A single tryptophan stood out at the binding site on this Streptomyces MazG-like family protein, on a mostly helical surface rich in leucines and glutamates. The binder was a 72-residue minibinder. All structures and binding effects here were computed, and none was measured in an experiment.

Target sequence: MDGATWDGVHKLRDWLDSEGQAAAGDVRLLRVLKIGEEFGEAAEAITGVLGANPRKGNSHDWQDVEKELSDVIVTAMVALATITTDAAKVLDERVEHLIVRARGEELPETGTSDGVHSSE

Starting binder: DPRRRLEEMVRKLDAKRARVVEEMRTSPDPAAVMRRYGVHIGREARELRRFVEENFDPDDPEIVRLVARFLI

Predicted starting complex, target first:
């Protein structure tokens, strides 16, 4: 994830802070809660893509899902940046951790289904 | 009166968000609280966006100050 994206996220956080979301602590909870709101929008977009109601006025396509998923991502980044001053580093370290775990889980050379697989 | 209706919609959303945050703070299972309310708040925020777009200049600074925290 590049620095321009994080710069934009920090500007959004700062702008939201200036608009009077005043209570410390509550702001962190509010911004985590907003992730659920955006996930709900993504879920509705998926419902529209699947054609659950082909007659409804809100038809959706995969571009709508892309927009709602992007809103989930940005909202989560704003929430993380509200919690820590090192949000980009926290995220990078988390991604690295998951890559290492996935690579270890993909190497069942001689093992059975015991969950951790490695060839020394 | 569109302005009065807008202020009512904003007050309703603020009040609902405040109740959900307080329930999360006191609940033994905050994730269940979030799951229950997250989607419903999103629908109301979408209705707010539509109402603003139909009735106001979305670039009016006074309108932006009222609604930005729900639409960004």
């Amino acid at each position: 994830m590049d620095g321009a994206t994080w710069d934009g996220v920090h500007k959004l956080r700062d702008w939201l802070d200036s608009e009077g979301q005043a209570a410390a602590g509550d702001v962190r909870l509010l911004r985590v809660l907003k992730i659920g709101e955006e996930f709900g929008e993504a879920a509705e977009a998926i419902t529209g893509v699947l054609g659950a109601n082909p007659r409804k006025g809100n038809s959706h396509d995969w571009q709508d899902v892309e927009k709602e998923l992007s809103d989930v991502i940005v909202t989560a980044m704003v929430a993380l940046a509200t919690i820590t001053t090192d949000a980009a580093k926290v995220l990078d370290e988390r991604v690295e951790h998951l890559i290492v775990r996935a690579r270890g889980e993909e190497l069942p050379e001689t093992g059975t289904s015991d969950g951790v697989h490695s060839s020394e | 009166d569109p302005r009065r209706r807008l202020e009512e919609m904003v007050r309703k959303l603020d009040a609902k968000r405040a109740r959900v945050v307080e329930e999360m703070r006191t609940s033994p299972d905050p994730a269940a609280v979030m799951r229950r309310y997250g989607v419903h708040i999103g629908r109301e925020a979408r209705e707010l966006r539509r109402f603003v777009e139909e009735n106001f200049d979305p670039d009016d600074p006074e309108i932006v100050r009222l609604v930005a925290r729900f639409l960004i």

Each variant was made from, and compared with, the best design at that point, called the parent.

## Variant 1: V20T

V20T was predicted to be tolerated, with no clear gain, so the parent stayed. Threonine is close to valine in size and shape, and it rested against target L33 from binder helix 1 just as valine had.

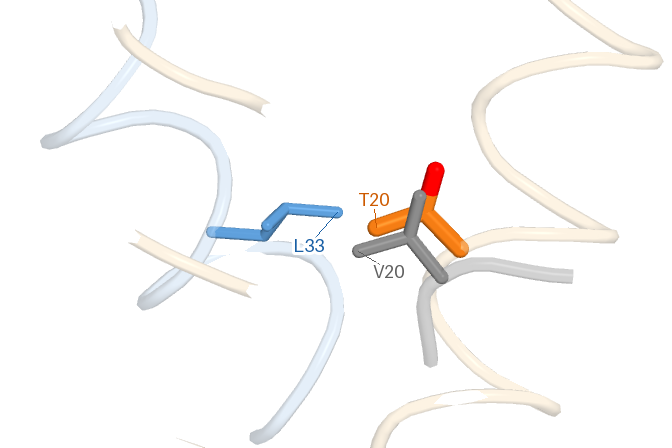
V20T beside target L33, with the old side chain in gray, the new one in orange and the target in blue. The close-ups each come from a single predicted structure, whose polar contacts are dashed; the discussion ignores those that don't recur across predictions.

## Variant 2: E23M

With E23M, predicted affinity increased, and this variant became the parent. Neither side chain at this helix 1 position made a lasting target contact, so any effect was probably indirect. Elsewhere, binder M34 gained packing against target L33, while binder I72 reached target L12 and formed a backbone hydrogen bond to target K34.

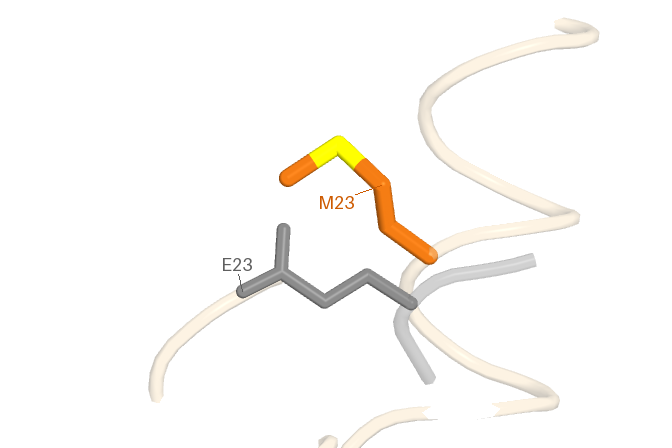
E23M, with no target residue near enough to draw.

## Variant 3: A18V and V39S

Together, A18V and V39S were predicted to be severely damaging, and no reliable complex emerged. In the parent, A18 on helix 1 grazed target A24, and V39 on helix 2 covered target G40. Added bulk at the first site or lost nonpolar cover at the second could have been responsible.

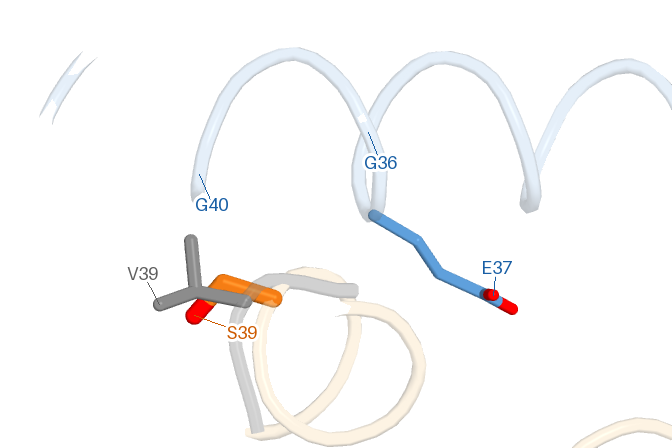
V39S laid onto the parent's pose, near target G36, E37 and G40.

## Variant 4: A68L

A68L made the design far less likely to bind, by the model. The helix 3 alanine had sat against target W15, whereas the leucine variant could not be placed with confidence. A larger side chain may have been hard to accommodate beside the indole ring in this background.

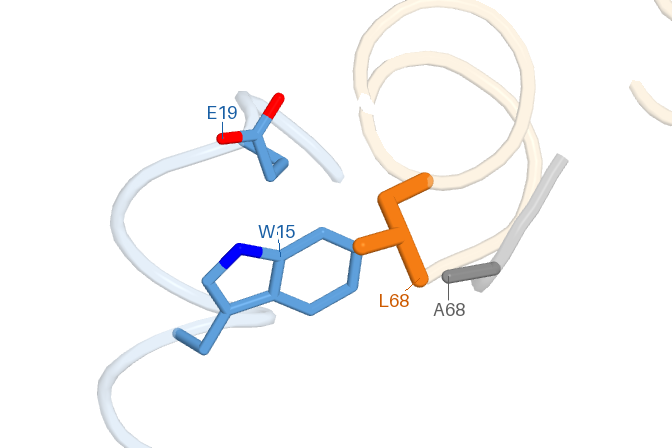
A68L superimposed on the parent's pose, with target W15 and E19.

## Variant 5: G42A

Predicted affinity decreased with G42A. Like glycine, alanine at this helix 2 position only brushed target E37 and E41. Binder R43 lost its salt bridge to target E44, binder R46 acquired one, and binder F70 gained a backbone hydrogen bond to target K34. These mixed changes did not clearly explain the decline.

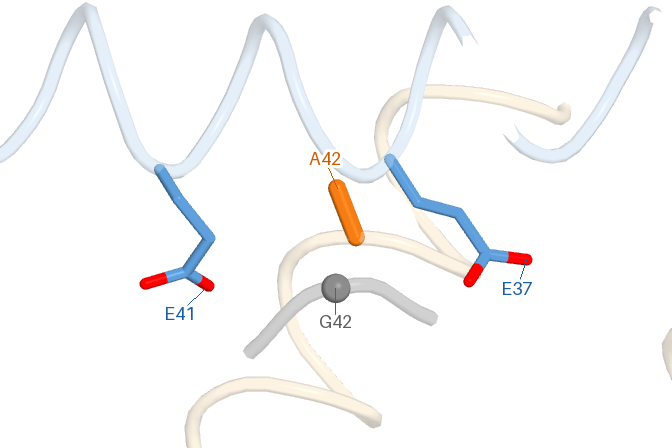
G42A opposite target E37 and E41.

## Variant 6: M24N and R43I

Combining M24N with R43I sharply lowered predicted affinity and left no dependable binding pose. M24 on helix 1 had leaned on target L33, and R43 on helix 2 had paired with target E44. A polar amide facing leucine and a hydrocarbon facing glutamate both looked like poor matches, though neither was tested alone.

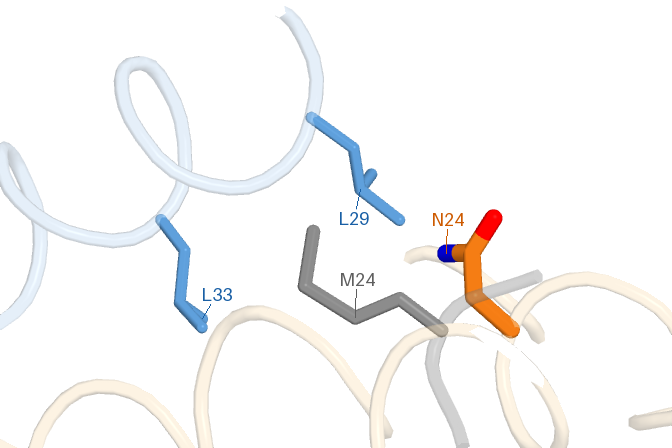
M24N with target L29 and L33.

## Variant 7: V21L, R46Y and A68L

The combination of V21L, R46Y and A68L was predicted to be damaging. On helix 1, L21 kept valine's contacts with target L29 and L30 and added L33. On helix 2, Y46 lay against target E41 and E44 but lacked arginine's salt bridge, while binder R49 picked up bridges to target E41 and E68.

Binder L68 did contact target W15 here, so leucine could fit, but binder I72 lost its packing against that ring. No single substitution could be blamed.

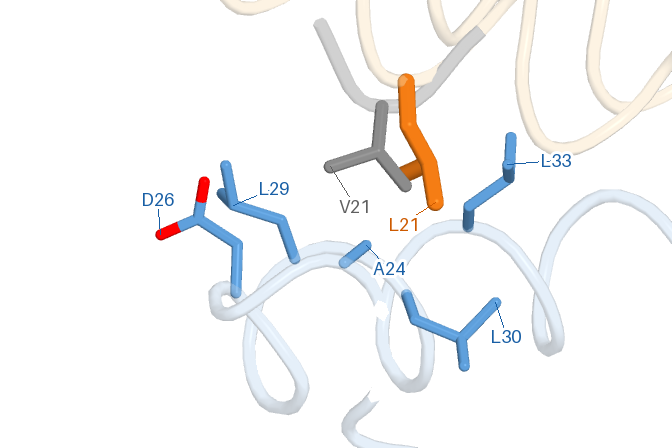
V21L among target A24, D26, L29, L30 and L33.

## Variant 8: R17Q

By the model, R17Q left the design less likely to bind. Glutamine preserved the packing from helix 1 against target L30, but the salt bridge to target E37 became a hydrogen bond. Losing a positive charge beside this acidic surface was a plausible cause.

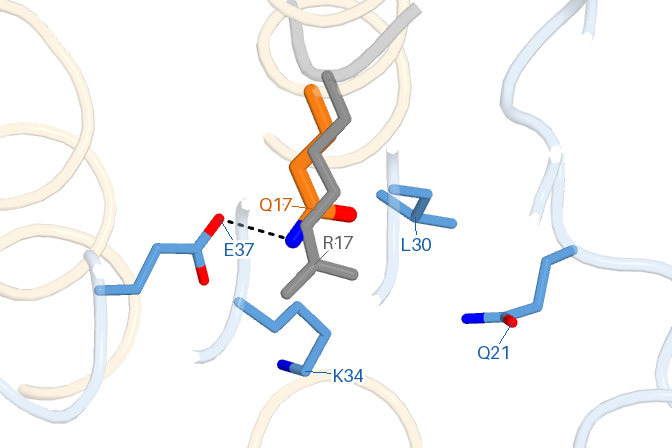
R17Q with target Q21, L30, K34 and E37.

## Variant 9: R43H and I72V

R43H with I72V reduced predicted affinity. The shorter, mostly neutral histidine gave up the salt bridge to target E44. At the binder's C terminus, isoleucine had nestled against target L12 and W15 and made a backbone hydrogen bond to K34, while valine only skimmed the area. Either loss might have mattered.

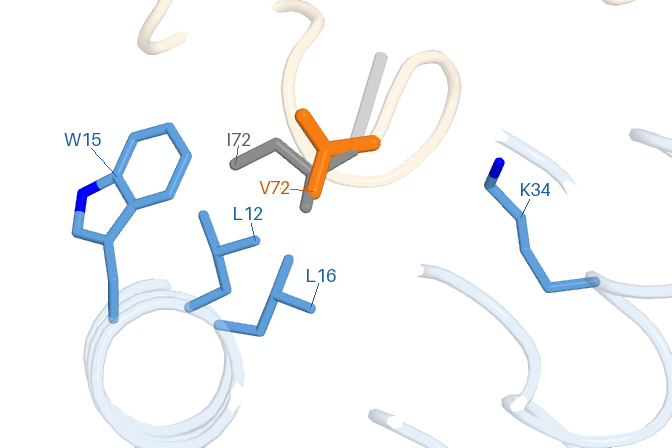
I72V near target L12, W15, L16 and K34.

## Variant 10: G42D and R43K

Predicted affinity fell steeply with G42D and R43K. Aspartate pressed against target E37 and E41, bringing its negative charge close to that of E41, and lysine did not maintain arginine's bridge to target E44. Binder I72 also lost its hydrogen bond to target K34. Repulsion and lost pairing probably outweighed a new salt bridge from binder R25 to target D26.

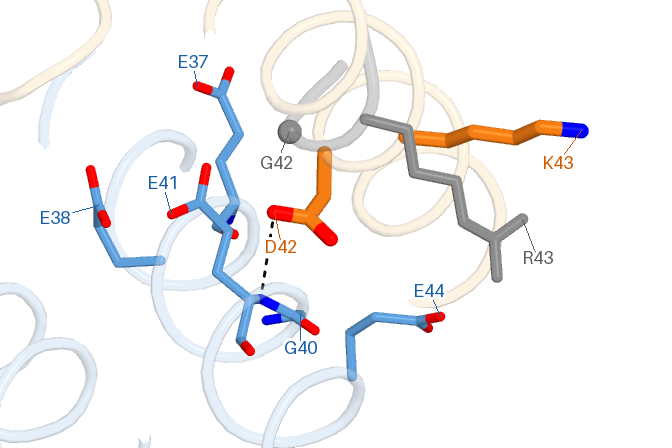
G42D and R43K facing target E37, E38, G40, E41 and E44.

## Variant 11: R43P

R43P was predicted to be damaging. The salt bridge to target E44 gave way to a glancing contact with target E41, and proline may also have strained helix 2. New contacts from binder R25, V64 and R65 to target D26, W15 and E19, respectively, apparently did not compensate.

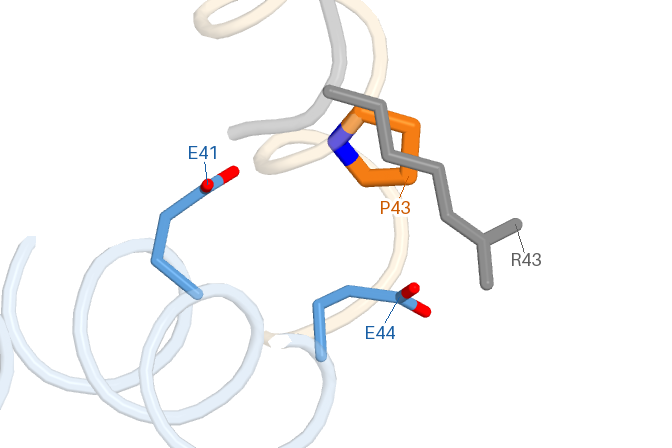
R43P next to target E41 and E44.

## Variant 12: V39P and F70Q

V39P and F70Q were predicted to be advantageous, and both joined E23M in the parent. Proline covered target G40 as valine had, and glutamine on helix 3, like phenylalanine, only grazed target K34. Binder R43 gained a backbone hydrogen bond to target E41, hinting that helix 2 had settled differently. The contacts did not reveal which substitution helped.

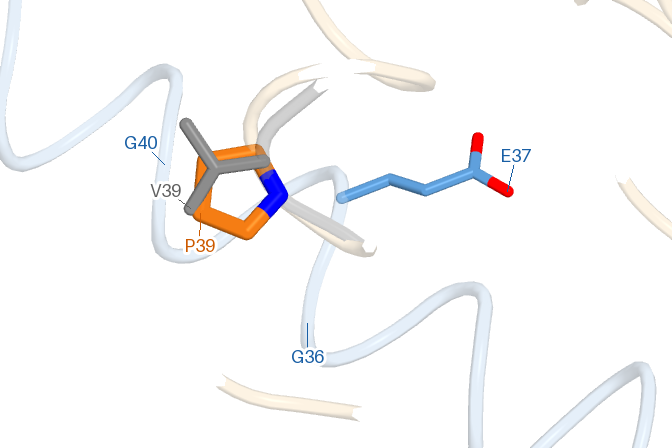
V39P alongside target G36, E37 and G40.

## Variant 13: R11A and M34I

Adding R11A and M34I raised predicted affinity, and both were carried forward. Position 11 on helix 1 had no persistent target contact before or after. On helix 2, methionine's packing against target V32 and L33 shrank to light contact with V32 and G36.

Meanwhile, binder R17, M24 and I41 gained packing against target K34, L29 and L33, respectively. The benefit may have come from this closer fit nearby.

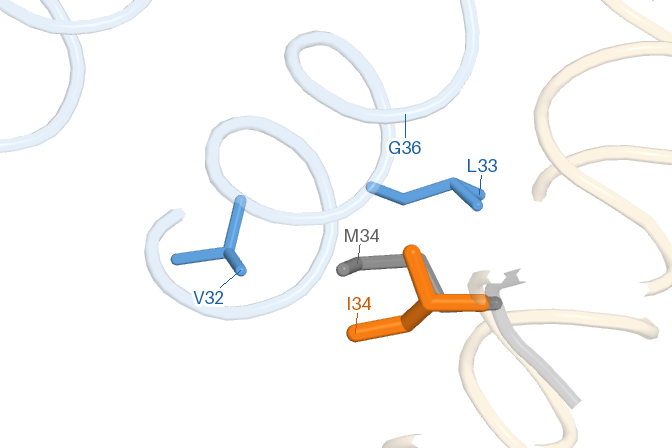
M34I with target V32, L33 and G36.

## Variant 14: G42A and L71K

G42A plus L71K made binding less likely in the model. Alanine now rested on target E37, and lysine on helix 3 brushed target K34, where leucine had made no stable contact. Binder P39 lost its packing against target G40, and binder R43 lost its bonds to target E41 and E44. This disturbance of helix 2 may have outweighed new contacts from binder I34 and R49.

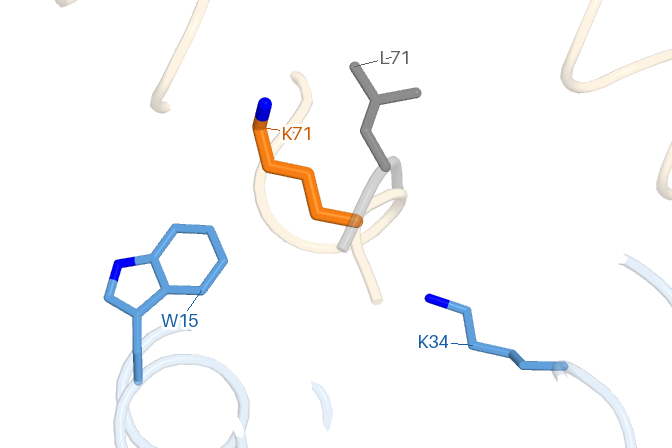
L71K near target W15 and K34.

## Variant 15: V20F, G38N and I72R

V20F, G38N and I72R were predicted to be highly damaging as a set, with no trustworthy bound arrangement. In the parent, V20 met target L33, G38 on helix 2 lay just off target L33, G36 and E37, and I72 loosely touched the region around target W15. Every replacement was larger, so crowding was a reasonable but unconfirmed explanation.

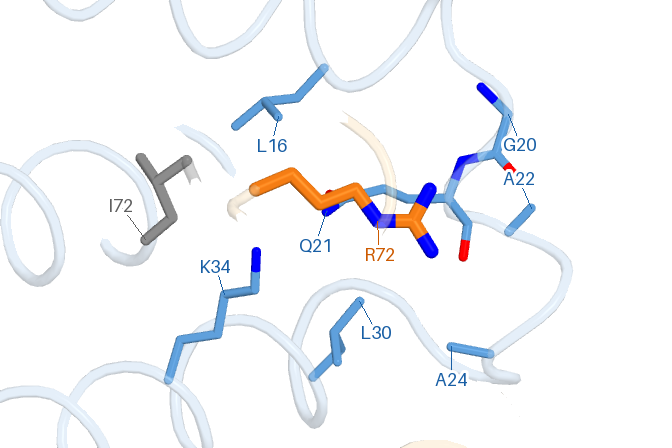
I72R overlaid on the parent's pose, with target residues including L16, Q21, L30 and K34.

## Variant 16: R17Q and L71K

Predicted affinity was essentially unchanged by R17Q with L71K, and the parent was retained. Glutamine again traded the salt bridge to target E37 for a hydrogen bond. This time binder K71 lay against target W15, while binder A68 and I72 gained contacts with target E19 and V78, respectively. Those gains may have offset the cost seen with R17Q alone.

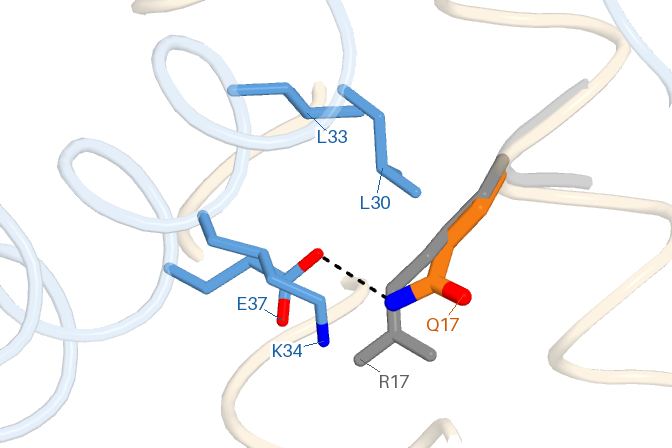
R17Q beside target L30, L33, K34 and E37.

## Variant 17: G38A, D60E and L71K

With G38A, D60E and L71K, the design was more likely to bind by the model, and it became the parent. Alanine fitted against target G36 and E37, which glycine had hardly reached. Loop position 60 still made no consistent target contact. K71 formed salt bridges with target E38, E68 and D71, an acidic cluster that leucine had left unused.

Binder Q70 also gained a backbone hydrogen bond to target K34, although binder M24, P39 and I41 lost some packing. Both the alanine and the lysine looked useful, but their effects were not separated.

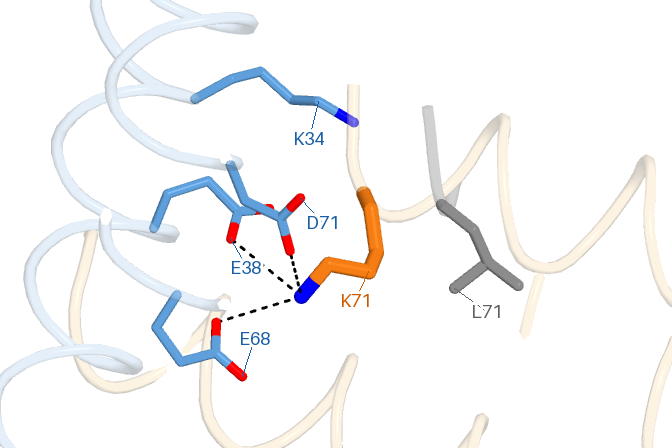
L71K with target K34, E38, E68 and D71.

## Variant 18: G42A

On this parent, G42A was predicted to be tolerated but offered no advantage, so it was not kept. Alanine turned glycine's faint contact with target E37 into packing, and binder I41 regained target L33. Its earlier cost therefore seemed to depend on the surrounding sequence.

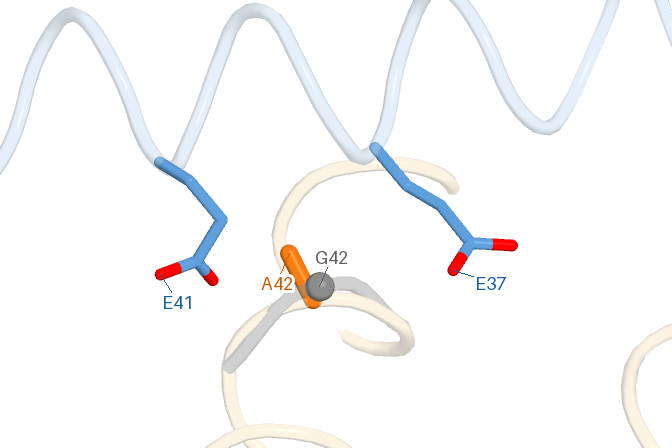
G42A adjacent to target E37 and E41.

## The resulting design

Variant 17 was the best overall, with predicted binding far better than that of the start. It carried R11A, E23M, M34I, G38A, V39P, D60E, F70Q and L71K.

Final binder: DPRRRLEEMVAKLDAKRARVVEMMRTSPDPAAVIRRYAPHIGREARELRRFVEENFDPDEPEIVRLVARQKI

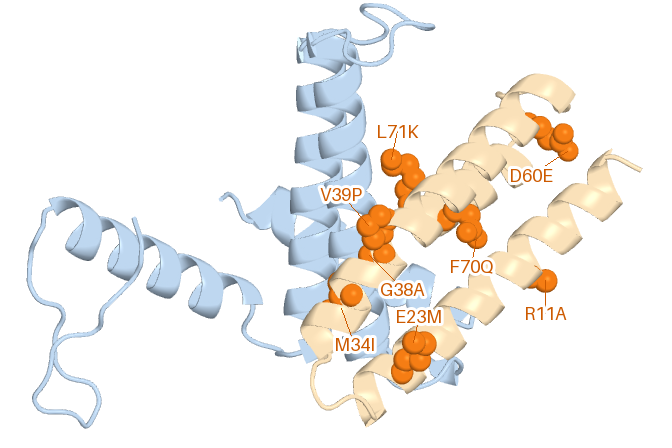
The final complex, with the target in pale blue, the binder in pale orange and side chains that differ from the start as orange spheres.

## What the predictions favored

On binder helix 1, the predictions favored nonpolar side chains at 20, 21 and 24 over target L29, L30 and L33, although threonine was tolerated at 20. Arginine at 17 supplied both packing and a charge partner for target E37.

On helix 2, compact A38 and P39 suited the stretch around target G36 and G40, I41 rested on target E37, and glycine was never bettered at 42. Arginines at 43 and 46 complemented the target's glutamates, and every variant that replaced either had lower predicted affinity.

At the C-terminal end, the favored arrangement put a small A68 against target W15, flanked by binder R65 and R69, with R65 also pairing with target E19. Binder I72 met target L12, L16 and V78. Binder K71 was part of an improvement only when it reached the acidic cluster.

The predictions argued against leucine at binder position 68 and proline at 43. With less certainty, because they came in combinations, they also disfavored an acid at 42, polar replacements at 24, 38 and 39, and a smaller or charged residue at 72.